# Mutating a nanobody against a Nocardioides dehydratase

The surface this nanobody covers lies near the beginning of the target's chain, where a short helix leads into an exposed strand, with another helix alongside. It offers greasy side chains, a few acidic ones and a backbone edge available for hydrogen bonds. The target is a dehydratase from an unclassified Nocardioides. All structures and binding outcomes here are computed, not measured.

Target sequence: MIAADLAPGAVLSLECPTITRTALALYAGASGDHNPVHIDIDACRAVGIDDVFAHGMLSMAYLGRLLTDSFPQQSVRSFEVRFTAITPVNASPTCHATVTDVEDGHAHLDLSVQLPDGTETLRGRAVVSLP

Starting nanobody: DVQLQESGGGLVQAGGSLRLSCAASGSDLSKVQSGWWRQAPGKEREFVARISKDGIKLLADSVKGRFTISIDSAENTLALQMNRLKPEDTAVYYCFAEDGTEYWGQGTQVTVSS

The two are predicted to dock like this:
Amino acid sequence: MIAADLAPGAVLSLECPTITRTALALYAGASGDHNPVHIDIDACRAVGIDDVFAHGMLSMAYLGRLLTDSFPQQSVRSFEVRFTAITPVNASPTCHATVTDVEDGHAHLDLSVQLPDGTETLRGRAVVSLP
Amino acid sequence: DVQLQESGGGLVQAGGSLRLSCAASGSDLSKVQSGWWRQAPGKEREFVARISKDGIKLLADSVKGRFTISIDSAENTLALQMNRLKPEDTAVYYCFAEDGTEYWGQGTQVTVSS
């Protein structure tokens, strides 16, 4: 029932897990991005930043999860994002994918990640093939 | 045997709110896809909203920003919160669930007066 459900204007959404300090520590180890601004509050404060904040790639990973939990992974034809704001520690972001067009068996999606206060932290586009 | 029973329909003034519920038996809603379709008089059945077992929600353009879908896992009920209702939302609302087989409720009437 993909075409009937996935019409232009429809919105897919996923509430992301809270990005805890533990989550950032585990992600730093797994990703190899050990930049202290994601891990060490003292390092942040030494450069005038109040607290640690999430790796941009972690937020991108959650947006990718929205797509791969919604569509078979091989159906995702393109996926591109840009970062538009910092994701603070302990944030609970929400991922969105809005269908802008359905053409020739492909859905075109506008992507975003937003914080509860409405701040957009990621913006992007994806194209997925439909069965 | 899976059964779905809708409740919460009724008559409401435009701009008002209603909350529909769908009680499920014979199926755990947290492990299936479930949602709402509606049918207005003389029209085809229209998709409204669904939620996947992974918590991914899909809302139709006609209701996004106004309707919210959720599952209460403890009560095994699906809910549709409908805010800022318009006369064009008038329809019979059907709960559905899918695990490879589609299951449908009997429907509940929502009437929005101008």

Numbering runs sequentially along each chain, without an antibody scheme. At the start, the binder's CDR2 supplies most contacts. Its K57 and L59 pair backbone to backbone with target S13 and V11, its I56 and L58 rest against largely hydrophobic patches, and its R50 forms a salt bridge with target D5. Each round mutates the running best and is judged against it.

## Round 1: D to N at position 54, L to W at position 58

Q: What do these mutations do to binding?

A: They sharply weaken predicted binding. Binder D54 sits near the like charge of target D69, while binder L58 nestles against target D5, L6, A10, V11 and L12. Asparagine should ease the repulsion, but tryptophan may be too bulky for leucine's place. The variant has no reliable pose, and the two effects cannot be separated.

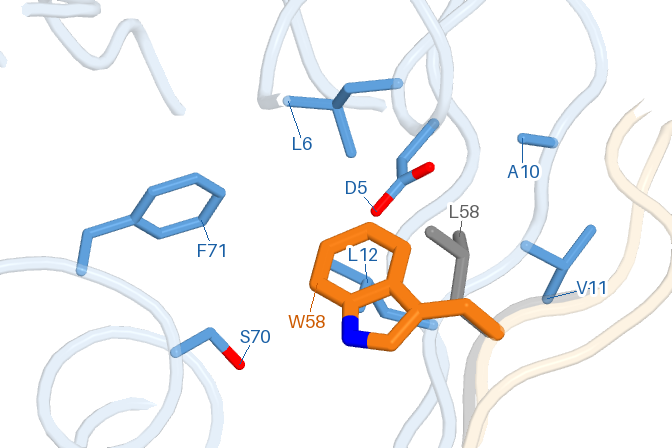
Binder L58 (gray) and its tryptophan replacement (orange) are overlaid on the earlier pose near target D5, L6, A10, V11 and L12 (blue). These views use one predicted model apiece and draw its polar contacts as dashes; the text counts only contacts that most of the models share.

## Round 2: R to W at position 50, I to M at position 56

Q: I'm deciding whether to order this variant. Does it bind better or worse than the running best?

A: Much worse, according to the prediction, which cannot place it with confidence. Tryptophan cannot reproduce the salt bridge to target D5. Methionine puts a flexible chain where branched isoleucine meets target L14, L66 and D69. Either change could be responsible.

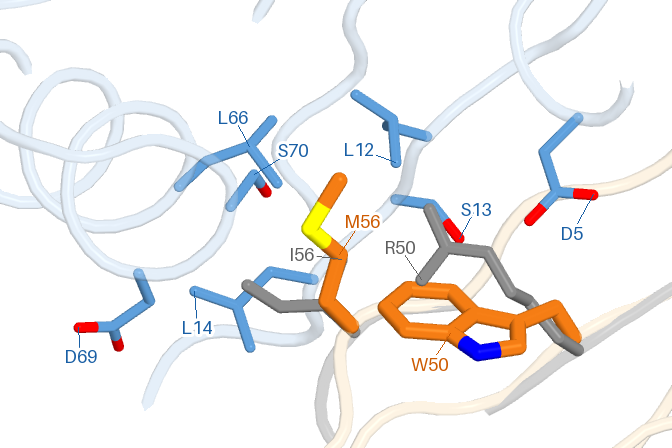
Binder W50 and M56 replace arginine and isoleucine on the earlier pose, near target D5, L14, L66 and D69.

## Round 3: R to Y at position 50

Q: Would you keep this variant or drop it?

A: Drop it; modelled binding suffers badly, and no dependable pose remains. This time position 50 changes alone. Tyrosine has no positive charge to offer target D5, which suggests that the salt bridge anchors the binder.

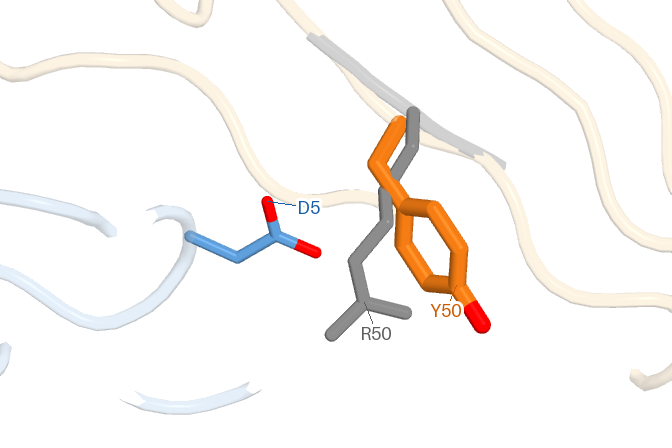
Binder Y50 replaces arginine on the earlier pose, beside target D5.

## Round 4: D to Y at position 54, I to L at position 56

Q: How does binding respond to this pair?

A: It is predicted to fall steeply. Tyrosine removes the negative charge near target D69. Leucine matches isoleucine in size but branches farther from the backbone, so it may fit differently against target L14 and L66. The variant's placement is too uncertain to show what happens.

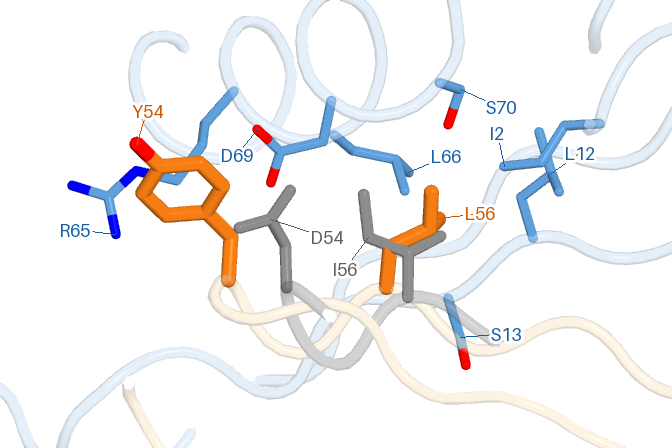
Binder Y54 and L56 replace aspartate and isoleucine near target I2, L12, L66 and D69.

## Round 5: Q to D at position 33

Q: If I order this variant, should I expect better or worse binding?

A: Better; computed binding improves, and this becomes the running best. Position 33, in the binder's CDR1, makes no steady target contact before or after. Elsewhere, binder R50 gains contact with target M1, and binder E98 forms a hydrogen bond to that residue's backbone. Aspartate may help position its neighbours, though that is an inference.

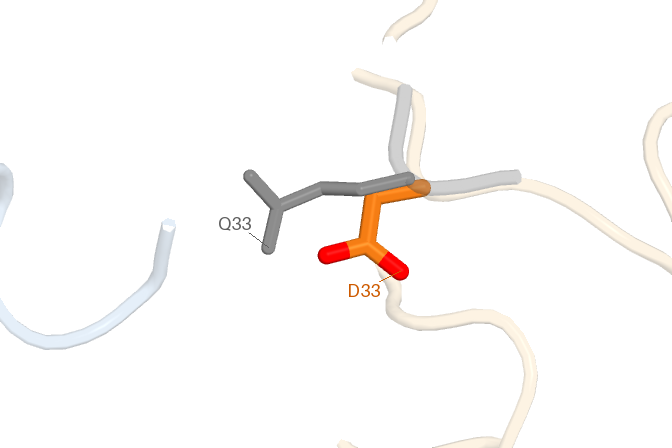
Binder D33 replaces glutamine, with no target residue close enough to draw.

## Round 6: I to T at position 56, L to Y at position 59

Q: Is this a pair to keep or to drop?

A: Drop it; predicted binding is far poorer, with no settled pose. In the running best, binder I56 touches target I2, L14, L66, D69 and S70, a partly greasy site that smaller, polar threonine may fill poorly. Binder L59 bonds to target V11 through its backbone, so that contact says little about tyrosine's effect.

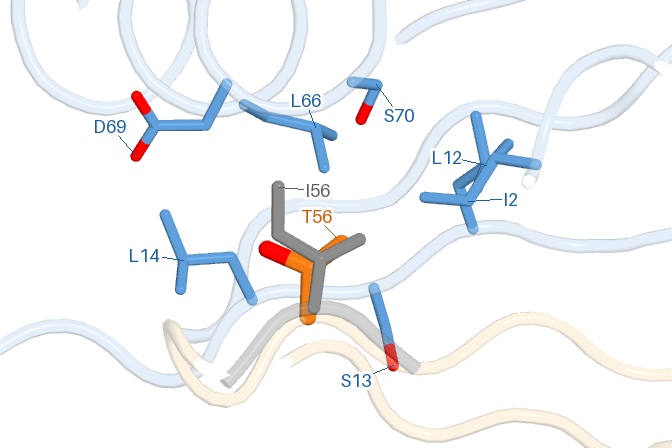
Binder T56 replaces isoleucine on the earlier pose, near target I2, L14, L66, D69 and S70.

## Round 7: R to Y at position 50, I to M at position 56

Q: What does this combination do to binding?

A: It greatly weakens modelled binding and leaves the pose uncertain. Binder R50 now lies against target M1 and I2 as well as pairing with D5. Tyrosine here is already harmful alone in round 3, so methionine's share of the loss is unknown.

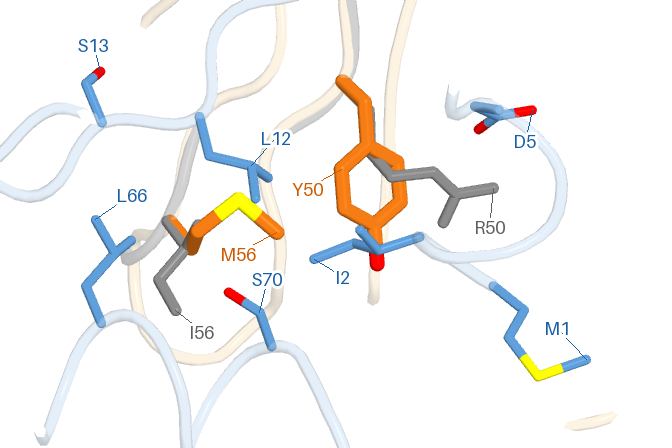
Binder Y50 and M56 replace arginine and isoleucine on the earlier pose, near target M1, I2, D5 and L66.

## Round 8: I to L at position 56, L to N at position 59

Q: Before I order it, does this variant bind better or worse than the running best?

A: Far worse in the prediction, which finds no convincing arrangement. Leucine may disturb the fit against target I2, L14 and L66. Asparagine is generally a poor strand former and could loosen the backbone pairing with target V11. Neither explanation is tested separately.

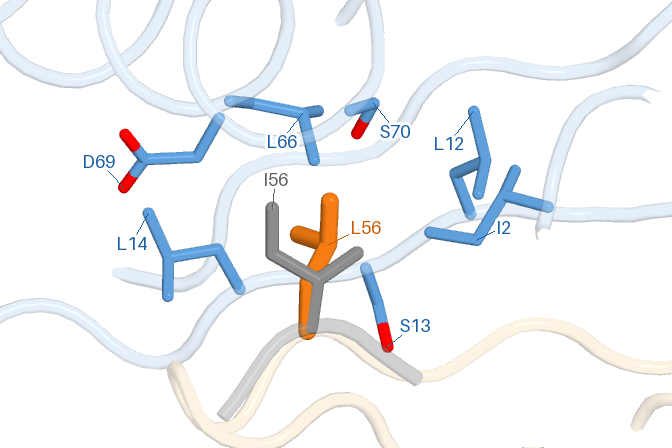
Binder L56 replaces isoleucine on the earlier pose, near target I2, L14, L66 and D69.

## Round 9: R to F at position 50, I to L at position 56

Q: Would you carry these mutations forward or drop them?

A: Drop them; expected binding falls a long way, and the pose is unresolved. Phenylalanine, like tryptophan and tyrosine, cannot form a salt bridge with target D5. That would be consistent with the earlier rounds, although leucine at binder position 56 may also contribute.

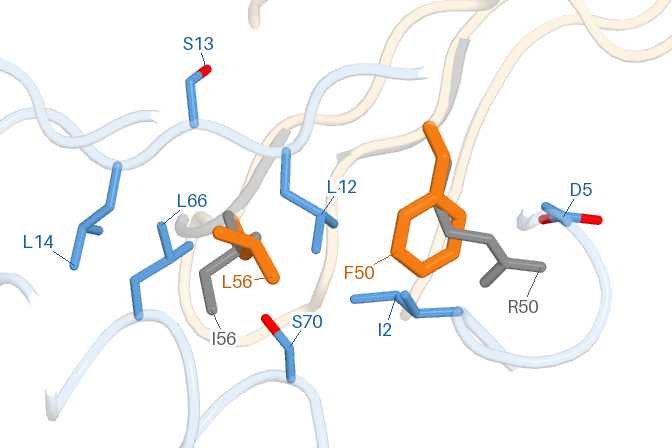
Binder F50 and L56 replace arginine and isoleucine on the earlier pose, near target I2, D5, L14 and L66.

## Round 10: L to F at position 58

Q: What does this mutation do to binding?

A: It severely weakens predicted binding, leaving no trustworthy pose. Binder L58 fits among target D5, L6, A10 and L12. Phenylalanine is also hydrophobic, so the likely trouble is its larger, rigid ring. The same reasoning fits tryptophan in round 1.

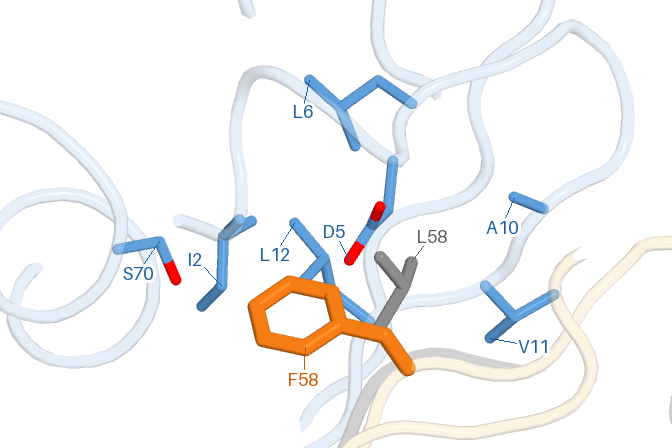
Binder F58 replaces leucine on the earlier pose, among target D5, L6, A10 and L12.

## Round 11: D to Y at position 54

Q: I'm considering ordering this one. Is it better or worse than the running best?

A: Neither; computed binding is about the same, and the running best stays. Tyrosine keeps the contact with target D69 and removes the like-charge pairing, apparently to little effect. Its tolerance here points toward leucine at position 56 as the problem in round 4, although that design lacks D33.

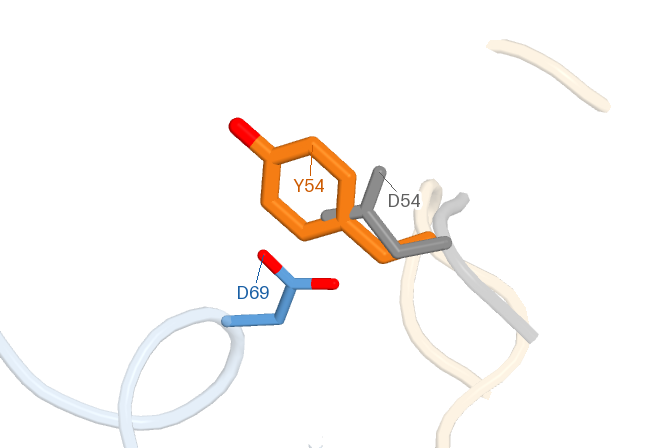
Binder Y54 replaces aspartate beside target D69.

## Round 12: K to E at position 31, E to T at position 102

Q: Would you keep this variant or drop it?

A: Keep it; predicted binding improves, and both mutations join D33 in the running best. Neither binder position, one in CDR1 and the other in CDR3, touches the target steadily before or after. Binder I56 gains contact with target L12, but the contacts do not reveal why, or which mutation matters.

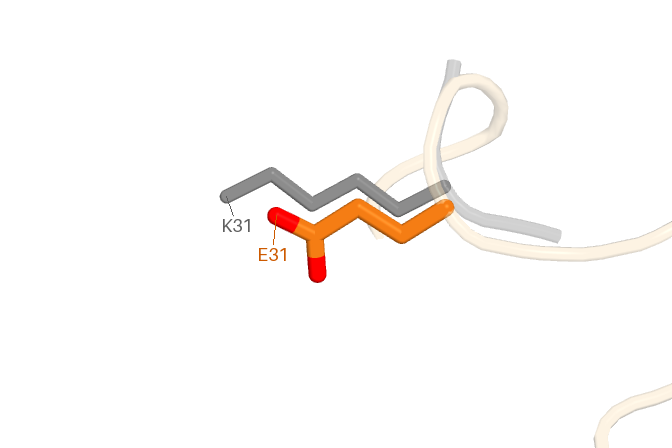
Binder E31 replaces lysine, with no target residue near enough to draw.

## Round 13: D to Y at position 54

Q: What does this mutation do to binding in the updated running best?

A: Nothing notable; modelled binding holds steady, so the mutation is not carried forward. Tyrosine again rests on target D69 without the charge repulsion, while binder I56 loses touch with target I2.

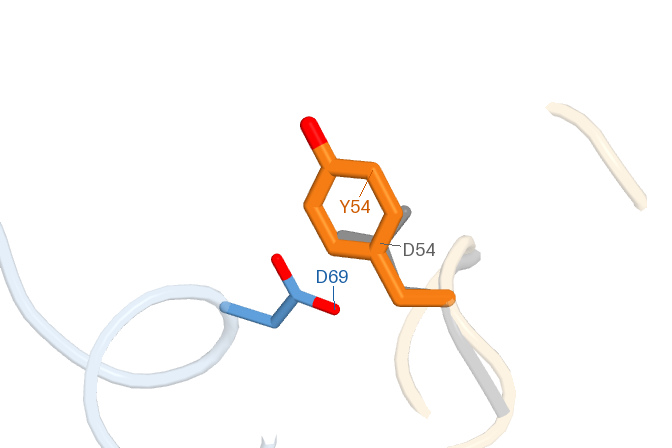
Tyrosine stands in for binder D54 next to target D69.

## Round 14: S to Y at position 52, G to R at position 55

Q: If I order this pair, would it bind better or worse?

A: Much worse, by prediction. The binder's original serine only grazes target I2, and its glycine brushes target S13 and L14. The new Y52 finds no steady contact, while R55 makes a salt bridge with target D69 but approaches the positive target R65. Binder R50 also loses contact with target M1, and binder D54 with target D69. The added bulk may displace the loop, outweighing the new salt bridge.

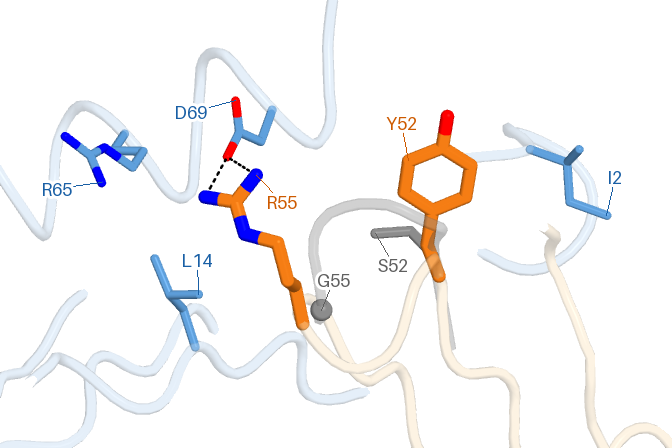
Binder Y52 and R55 replace serine and glycine near target I2, L14, R65 and D69.

## Round 15: S to N at position 52, D to Y at position 54

Q: Should this pair be kept or dropped?

A: Keep it; computed binding improves, giving a new running best. Where serine only skims target I2, binder N52 forms a hydrogen bond to the backbone of target D69. Binder Y54 leans on that same residue, and binder I56 gives up its contact with target L12. Since Y54 alone changes little in round 13, asparagine appears to make the difference, though it may need tyrosine beside it.

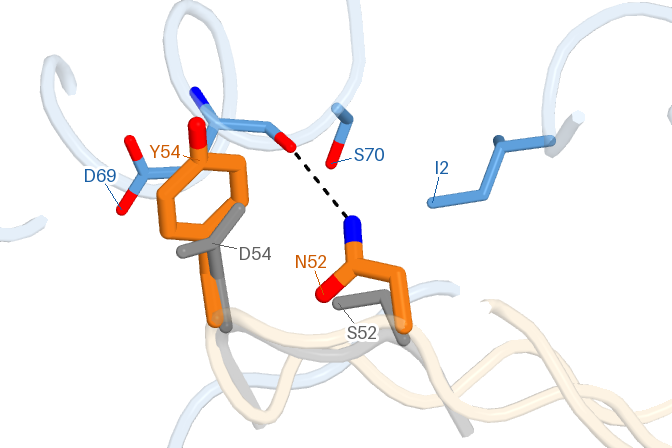
Binder N52 and Y54 replace serine and aspartate near target I2, D69 and S70.

## Round 16: L to W at position 59, E to L at position 98

Q: What happens to binding with these mutations?

A: It weakens greatly in the prediction, so the running best stays. Binder W59 preserves the backbone bond to target V11, but binder L98 loses glutamate's hydrogen bond to target M1 and scarcely reaches I2. Binder I56 also parts from target I2, and binder L58 from target A10. The lost bond, tryptophan's bulk or both could be responsible.

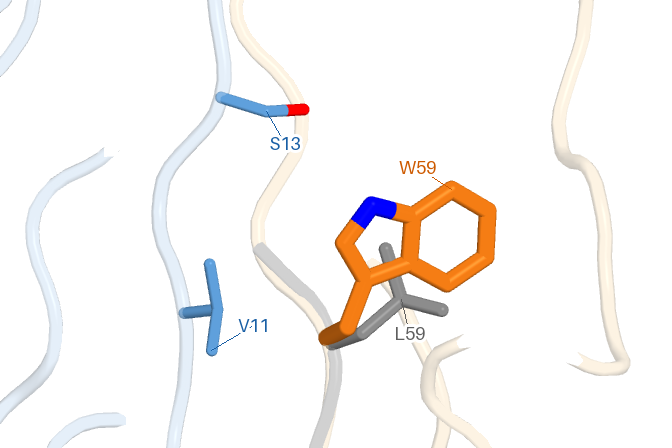
Binder W59 replaces leucine beside target V11 and S13.

## The overall best design

The design from round 15 is the best, with far better predicted binding than the start and a confidently modelled interface. It carries K to E at position 31, Q to D at position 33, S to N at position 52, D to Y at position 54 and E to T at position 102.

Final nanobody: DVQLQESGGGLVQAGGSLRLSCAASGSDLSEVDSGWWRQAPGKEREFVARINKYGIKLLADSVKGRFTISIDSAENTLALQMNRLKPEDTAVYYCFAEDGTTYWGQGTQVTVSS

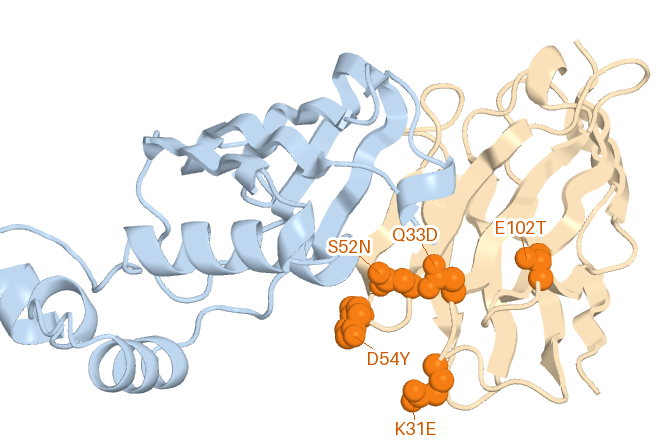
The whole final complex shows the target in pale blue and the binder in pale orange, with mutated side chains as orange spheres.

## What this target wants from a binder

The predictions favor a CDR2 that pairs with the target's strand, using the backbones of binder K57 and L59 against target S13 and V11. In the final design, K57 also forms a salt bridge with target E15. The framework adds support, with F47 on target D5, and D61 and K64 around target G9.

Among side chains, they favor a positive arginine at binder position 50 for target D5, and compact hydrophobic residues at 56 and 58. Isoleucine at 56 meets target I2, L14 and L66, while leucine at 58 meets target L6, A10 and L12. Polar N52 and E98 reach the target backbone at D69 and M1, and binder position 54 accepts aspartate or tyrosine. Away from direct contact, D33 and the pairing of E31 with T102 are also favored.

The predictions argue against aromatic rings at binder positions 50 and 58, and against enlarging 52 and 55 together. Every variant that alters 56, 59 or 98 also fares far worse, but each carries a second mutation, so the case for preserving those residues is less direct.